# Shaping a nanobody against a bacterial ferredoxin oxidoreductase subunit

We began with a nanobody of 126 residues, modelled against the delta subunit of a bacterial 2-oxoglutarate ferredoxin oxidoreductase. Every structure and binding outcome here came from computation, and none was measured.

The target sequence: MAKVSILEKYCKSCGLCIDVCPKKLLEIGDKSNQKGYFTVICKDQDKCTGCALCGMVCPDVAIEVYK

The starting nanobody: QVQLVESGGGLVQAGDSLRLSCAASGRIDSDGPSGWFRQALGKEREFVAVIDDEGDITYYTDSVKGRFTISRDNAKNTVYLQMNSLKPEDTAVYYCARPHGADESDGHYYYHGFYWGQGTQVTVSS

Residues are numbered sequentially along each chain, with no antibody numbering scheme.

The nanobody sat over a greasy helical patch formed by the target's Leu53, Met56 and Val57. Its Val50, in CDR2, touched all of these, while Pro33 in CDR1 lay against target Cys51, Ala52 and Met56. Framework residues Phe37 and Phe47 met Met56 and Val57, respectively. CDR3 ran alongside the target's final strand, where the binder's Tyr109 and Tyr111 made backbone hydrogen bonds with Lys67 and Val65.

Each variant was compared with the best design so far, which we will call the reference.

## 1. P33F, G35V and D52Y

These mutations were expected to hurt binding severely. In the reference, the binder's Pro33 and Asp52 rested on the target's helical patch, and Gly35 grazed Met56. The variant could not be placed on the target with confidence. Every replacement added bulk, so crowding was plausible, but no single mutation could be blamed.

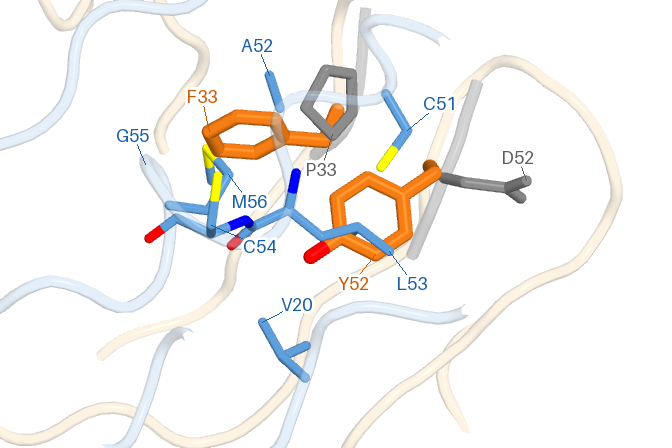
P33F and D52Y overlaid on the earlier pose near target Cys51, Ala52, Leu53 and Met56, with old side chains gray, new ones orange and target residues blue. Each close-up shows one of several predicted models, with close polar atoms joined by dashes; some don't hold up in repeat predictions, and the text doesn't count them.

## 2. P33L

On its own, P33L was expected to hurt badly, and again no reliable pose emerged. Leucine is hydrophobic, so oiliness alone was evidently not enough beside target Cys51, Ala52 and Met56. Proline's compact ring probably mattered for the fit, for holding CDR1 in shape, or for both.

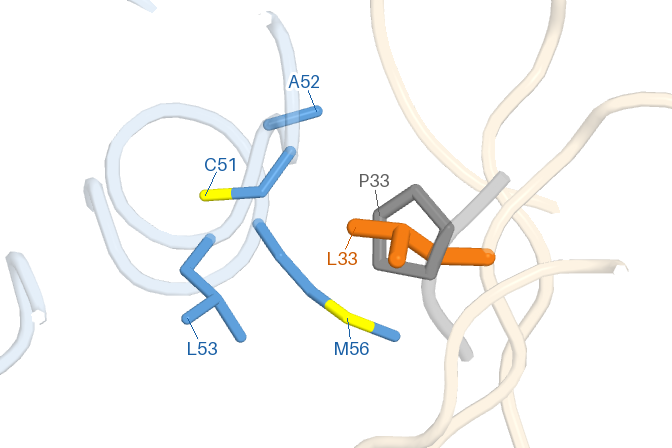
P33L beside target Cys51, Ala52, Leu53 and Met56.

## 3. I51V, A97S and P99S

This trio was expected to make little difference. Binder positions 51 and 97 only brushed target Leu53 and Met56, before and after. Serine at 99 gave up most of proline's contact with Met56, and a few other contacts shifted. Unlike Pro33, this CDR3 proline appeared replaceable.

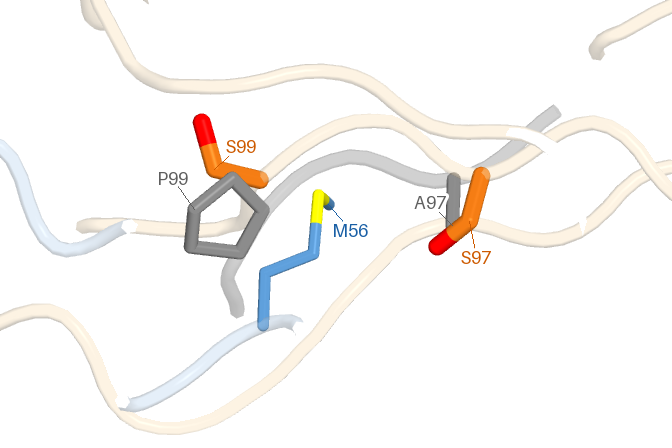
P99S and A97S near target Met56.

## 4. P33R, D52P and H112Y

A heavy loss of binding was expected here. The model gave no dependable pose to compare. The reference had used Pro33 and Asp52 against the helical patch, and His112 to touch target Leu7, Val61 and Glu64 and hydrogen-bond to the Val61 backbone. Losing Pro33 might have been enough, so we learned little about the other positions.

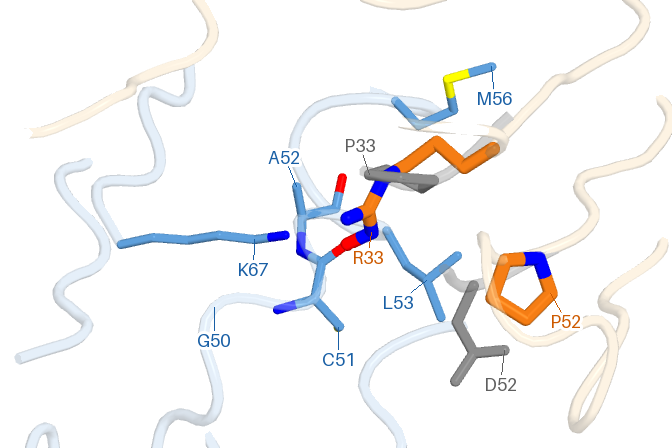
P33R and D52P near target Cys51, Ala52, Leu53, Met56 and Lys67.

## 5. G32A

Adding a methyl group in CDR1 was expected neither to help nor to hurt. Neither glycine nor alanine made steady contact with the target. Next door, the binder's Pro33 lost touch with target Cys51 and Ala52, and its Phe114 left Gly55, at no apparent cost.

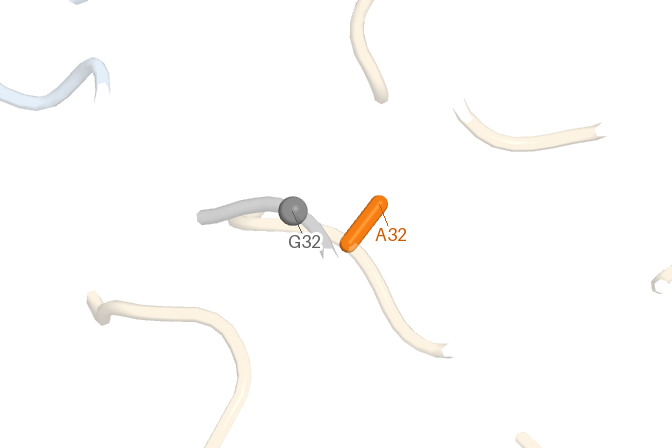
G32A, with no target residue near enough to be drawn.

## 6. P33K, D52E and Y109F

Together, these were expected to hurt greatly. No trustworthy pose was found. Phenylalanine could in principle have kept Tyr109's backbone bond to target Lys67, and glutamate kept Asp52's charge. Suspicion therefore fell mainly on the long, charged lysine replacing Pro33 against a nonpolar surface, although it was not tested alone.

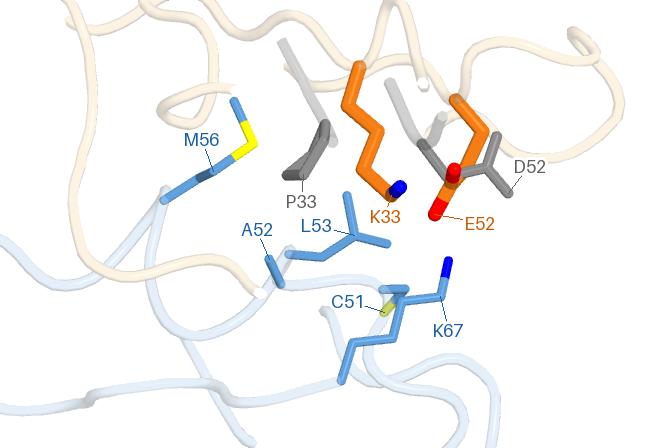
P33K and D52E near target Cys51, Ala52, Leu53, Met56 and Lys67.

## 7. D31E, Y110F and G113N

Predicted binding stayed about level. At binder position 110, phenylalanine kept tyrosine's contact with target Tyr66 and also reached Glu64, suggesting that the hydroxyl was dispensable here. Positions 31 and 113 lost only glancing contacts, with target Lys67 and Val61.

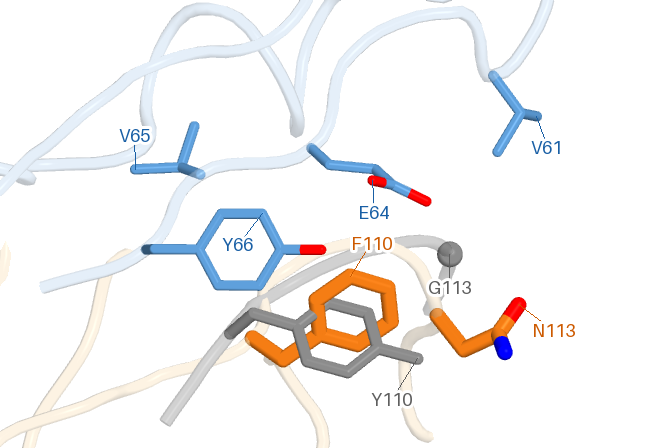
Y110F and G113N near target Val61, Glu64, Val65 and Tyr66.

## 8. S34G, Y109A and Y111M

No real change in binding was expected from this set. The binder's Met111 kept the backbone bond to target Val65 and the contact with Ala52, and extended to Gly55 and Met56. Ala109 lost the backbone bond to Lys67 but lay against Glu64 and Tyr66, while Tyr110 gained a backbone bond to Val65. Position 34 still only skimmed Met56. CDR3 seemed able to resettle along the strand, perhaps because backbone pairing does not require one particular side chain.

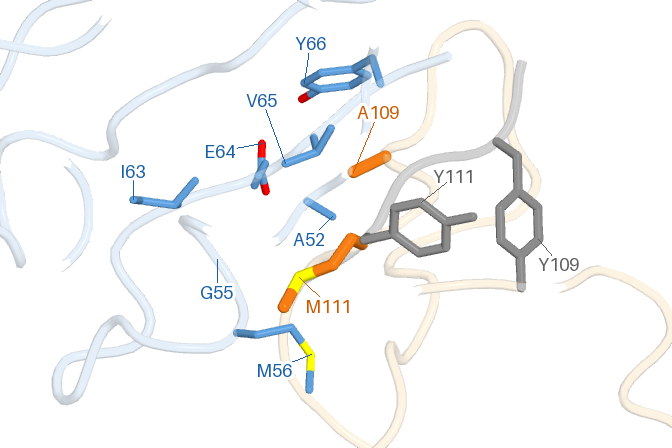
Y111M and Y109A near target Ala52, Gly55, Met56, Glu64, Val65 and Tyr66.

## 9. D53S

This CDR2 mutation was expected to be neutral. The binder's Asp53 had formed a salt bridge with target Lys67, whereas serine made no lasting contact. Exposed salt bridges often contribute little because water solvates the separated charges well, and that may have been the case here.

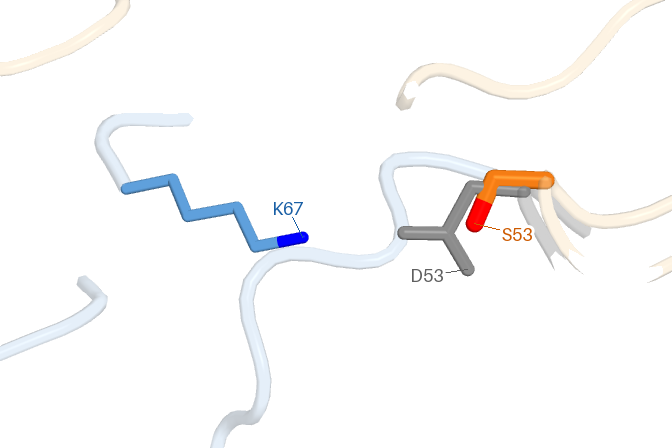
D53S near target Lys67.

## 10. V50L, Y59L and Y111S

The combination was expected to hurt by a wide margin, and it left the pose uncertain. In the reference, the binder's Val50 sat on the centre of the greasy patch, Tyr59 covered target Asp19 and Val20, and Tyr111 lay on Ala52 and Val65. A larger residue at 50 might have crowded the interface, while smaller ones at 59 and 111 might have left gaps. These possibilities could not be separated.

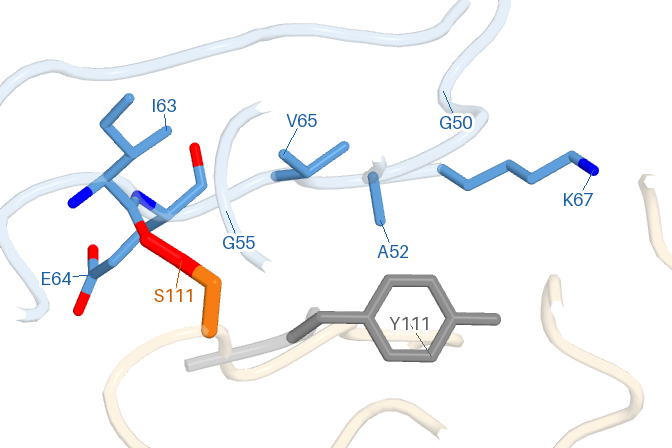
Y111S near target Ala52, Gly55, Glu64, Val65 and Lys67.

## 11. D52I, Y109W and F114K

On balance, these mutations were expected to leave binding much as it was. The pose shifted, however. The binder's Ile52 met target Thr49 and Cys51 instead of Leu53, Trp109 touched Lys67 without the backbone bond, and Lys114 kept Met56 but not Gly55. Pro33 slid off Ala52 and Met56, while framework Phe47 gained Val20 and Leu53, perhaps in compensation. Asp52 was thus replaceable, at least in this arrangement.

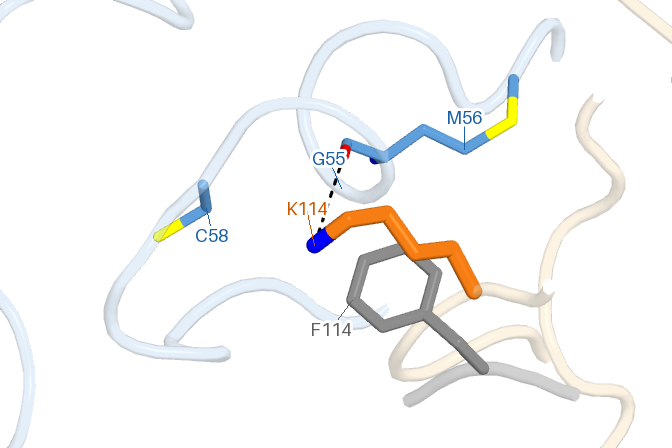
F114K near target Gly55, Met56 and Cys58.

## 12. E54S, E104D and S105D

These mutations were expected to help, and the variant became the reference. None of the original side chains had touched the target steadily. Afterwards, the binder's Asp104 brushed target Tyr66, His108 settled against that same ring, and Tyr111 traded side-chain contact with Val65 for Lys67. The Asp53 salt bridge disappeared. CDR3 may have adopted a more suitable shape, but the credit belonged to the set as a whole, and all three mutations were carried forward.

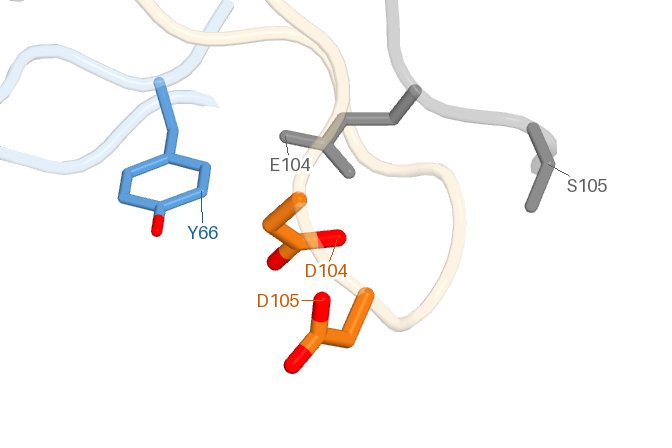
E104D and S105D near target Tyr66, with the earlier binder overlaid on the variant's pose.

## 13. A102L

Against the new reference, A102L was expected to have no appreciable effect. This CDR3 position stayed clear of the target with either residue, so the added hydrophobic surface had no target surface to cover.

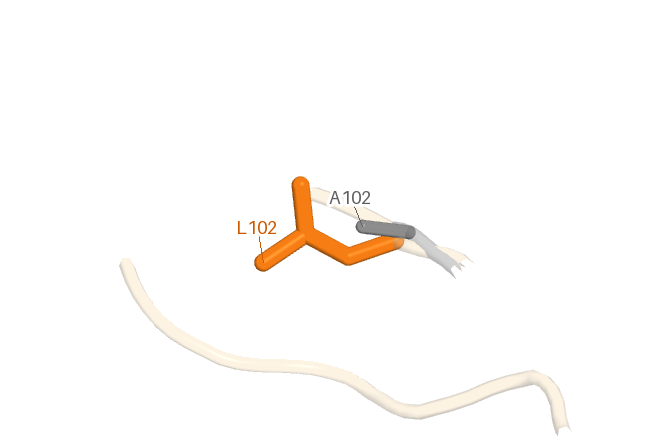
A102L, with no target residue within drawing distance.

## 14. D31E, S34F and Y110L

We saw a variant that was expected to hurt binding. The mutated positions kept their partners: 31 and 34 grazed target Lys67 and Met56, and 110 lay on Glu64 and Tyr66. Elsewhere, the binder's His108 left Tyr66 and Pro33 left Cys51, although the Asp53 salt bridge returned. Losing the ring at 110 or adding bulk beside Pro33 could have been responsible, but the contacts did not settle it.

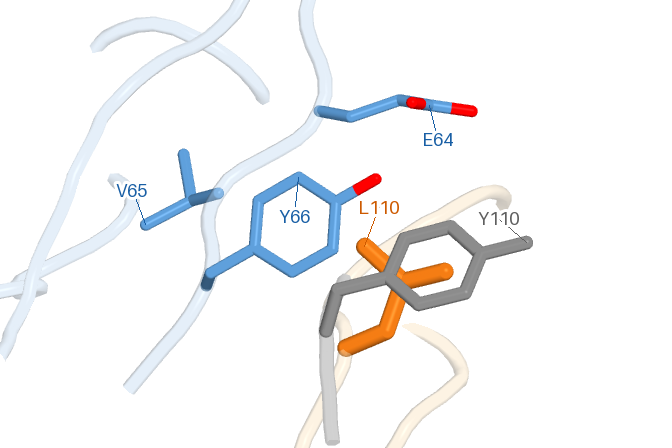
Y110L beside target Glu64, Val65 and Tyr66.

## 15. D103Y

Little was expected to change with D103Y. Neither side chain at this CDR3 position engaged the target, though framework Phe47 picked up a contact with target Leu16. As at position 102, a larger residue away from the interface offered no evident gain.

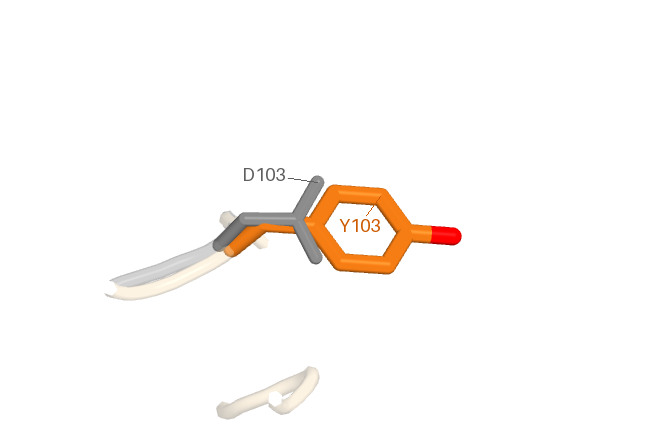
D103Y, with no target residue close enough to show.

## 16. G32A

This time G32A was expected to help, and it was carried forward into the reference. Ala32 still made no steady contact, but the backbone of neighbouring Asp31 gained a hydrogen bond to target Lys67. Alanine restricts a backbone more than glycine does and may have steadied CDR1. Since the same mutation had been neutral in variant 5, any benefit seemed to depend on the mutations acquired in variant 12.

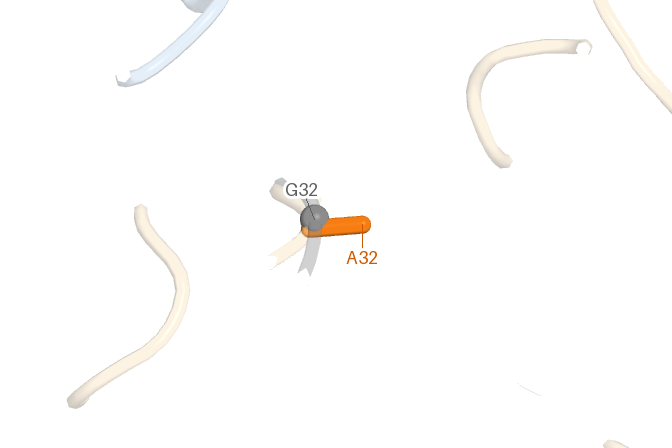
G32A, shown without target residues because none lies close enough.

## 17. R98L, D104E and Y110F

Binding was expected to suffer from these changes. Binder positions 104 and 110 still touched target Tyr66, and 110 kept Glu64, while Leu98 lost arginine's faint contact with Met56. As in variant 14, His108 came away from Tyr66, hinting that this contact was useful. Y110F had been tolerated earlier, but on a different reference, so none of the three could be singled out.

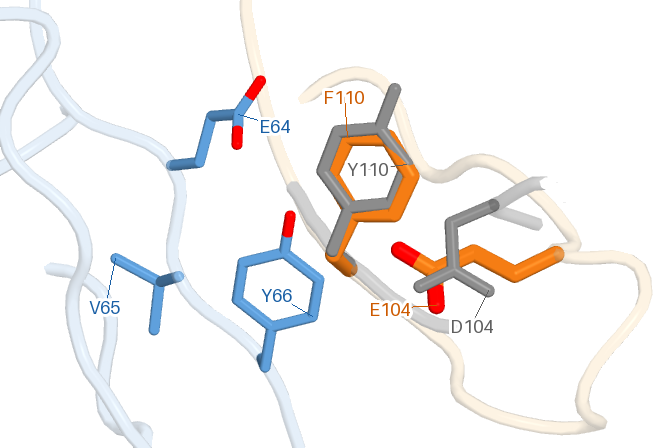
Y110F and D104E near target Glu64, Val65 and Tyr66.

## 18. F114I

Swapping the ring for a branched side chain was expected to hurt. The binder's Phe114 had spanned target Met56 and Val61, whereas isoleucine reached only Met56. Tyr109 also lost its backbone bond to Lys67, Asp31 lost a salt bridge to that lysine, and Pro33 left Cys51. The ring may have helped brace this pose. Lysine had been tolerated here in variant 11, but with other mutations and a shifted pose.

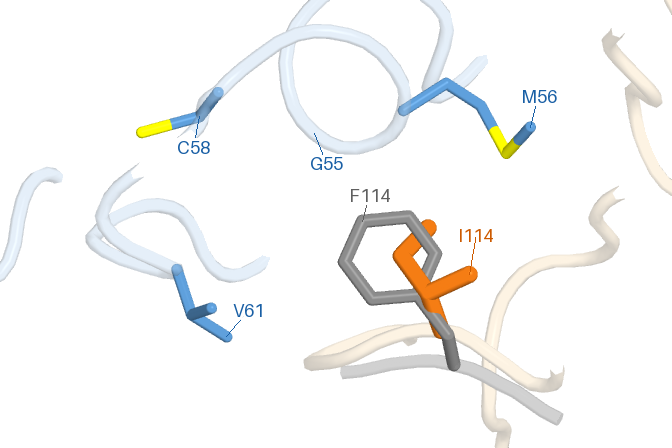
F114I near target Gly55, Met56, Cys58 and Val61.

## The resulting design

The best design was variant 16, carrying G32A, E54S, E104D and S105D. It was expected to bind far better than the start, with moderate confidence in the modelled interface.

Its sequence: QVQLVESGGGLVQAGDSLRLSCAASGRIDSDAPSGWFRQALGKEREFVAVIDDSGDITYYTDSVKGRFTISRDNAKNTVYLQMNSLKPEDTAVYYCARPHGADDDDGHYYYHGFYWGQGTQVTVSS

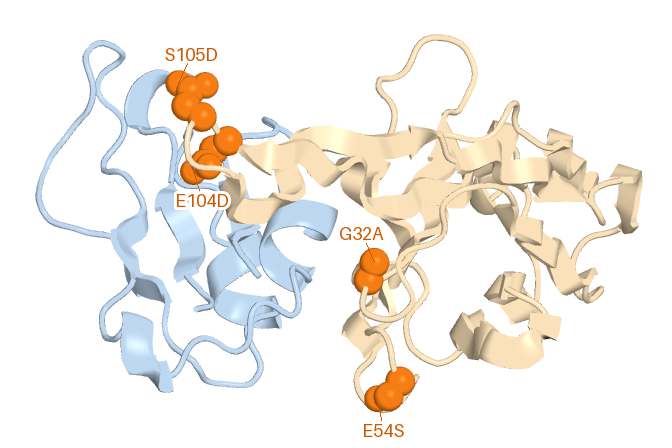
The whole final complex, with the target pale blue, the binder pale orange and the side chains that differ from the start as orange spheres.

## What this target wants

The predictions favored close nonpolar coverage of the target's Ala52, Leu53, Met56 and Val57. On the binder, that meant compact Pro33 and Val50, supported by Phe37 and Phe47, with the ring of Phe114 reaching from Met56 to Val61. Pro33 had the clearest support, since every variant that replaced it lost a reliable pose. Val50, Tyr59 and His112 were changed only in combination, so their individual importance remained uncertain.

Along the target's final strand, the predictions favored backbone pairing with Val65 and Lys67, a sizeable side chain such as tyrosine or methionine at binder position 111, and Asp104, His108 and Tyr110 gathered around target Tyr66. The expected gains came from small changes around the edge of the interface, with alanine at 32 helping only alongside Ser54, Asp104 and Asp105.

They argued against larger residues at binder position 33, against isoleucine at 114, and against combinations that drew His108 away from Tyr66. They gave no reason to preserve the Asp53 salt bridge or to add bulk at positions 102 and 103.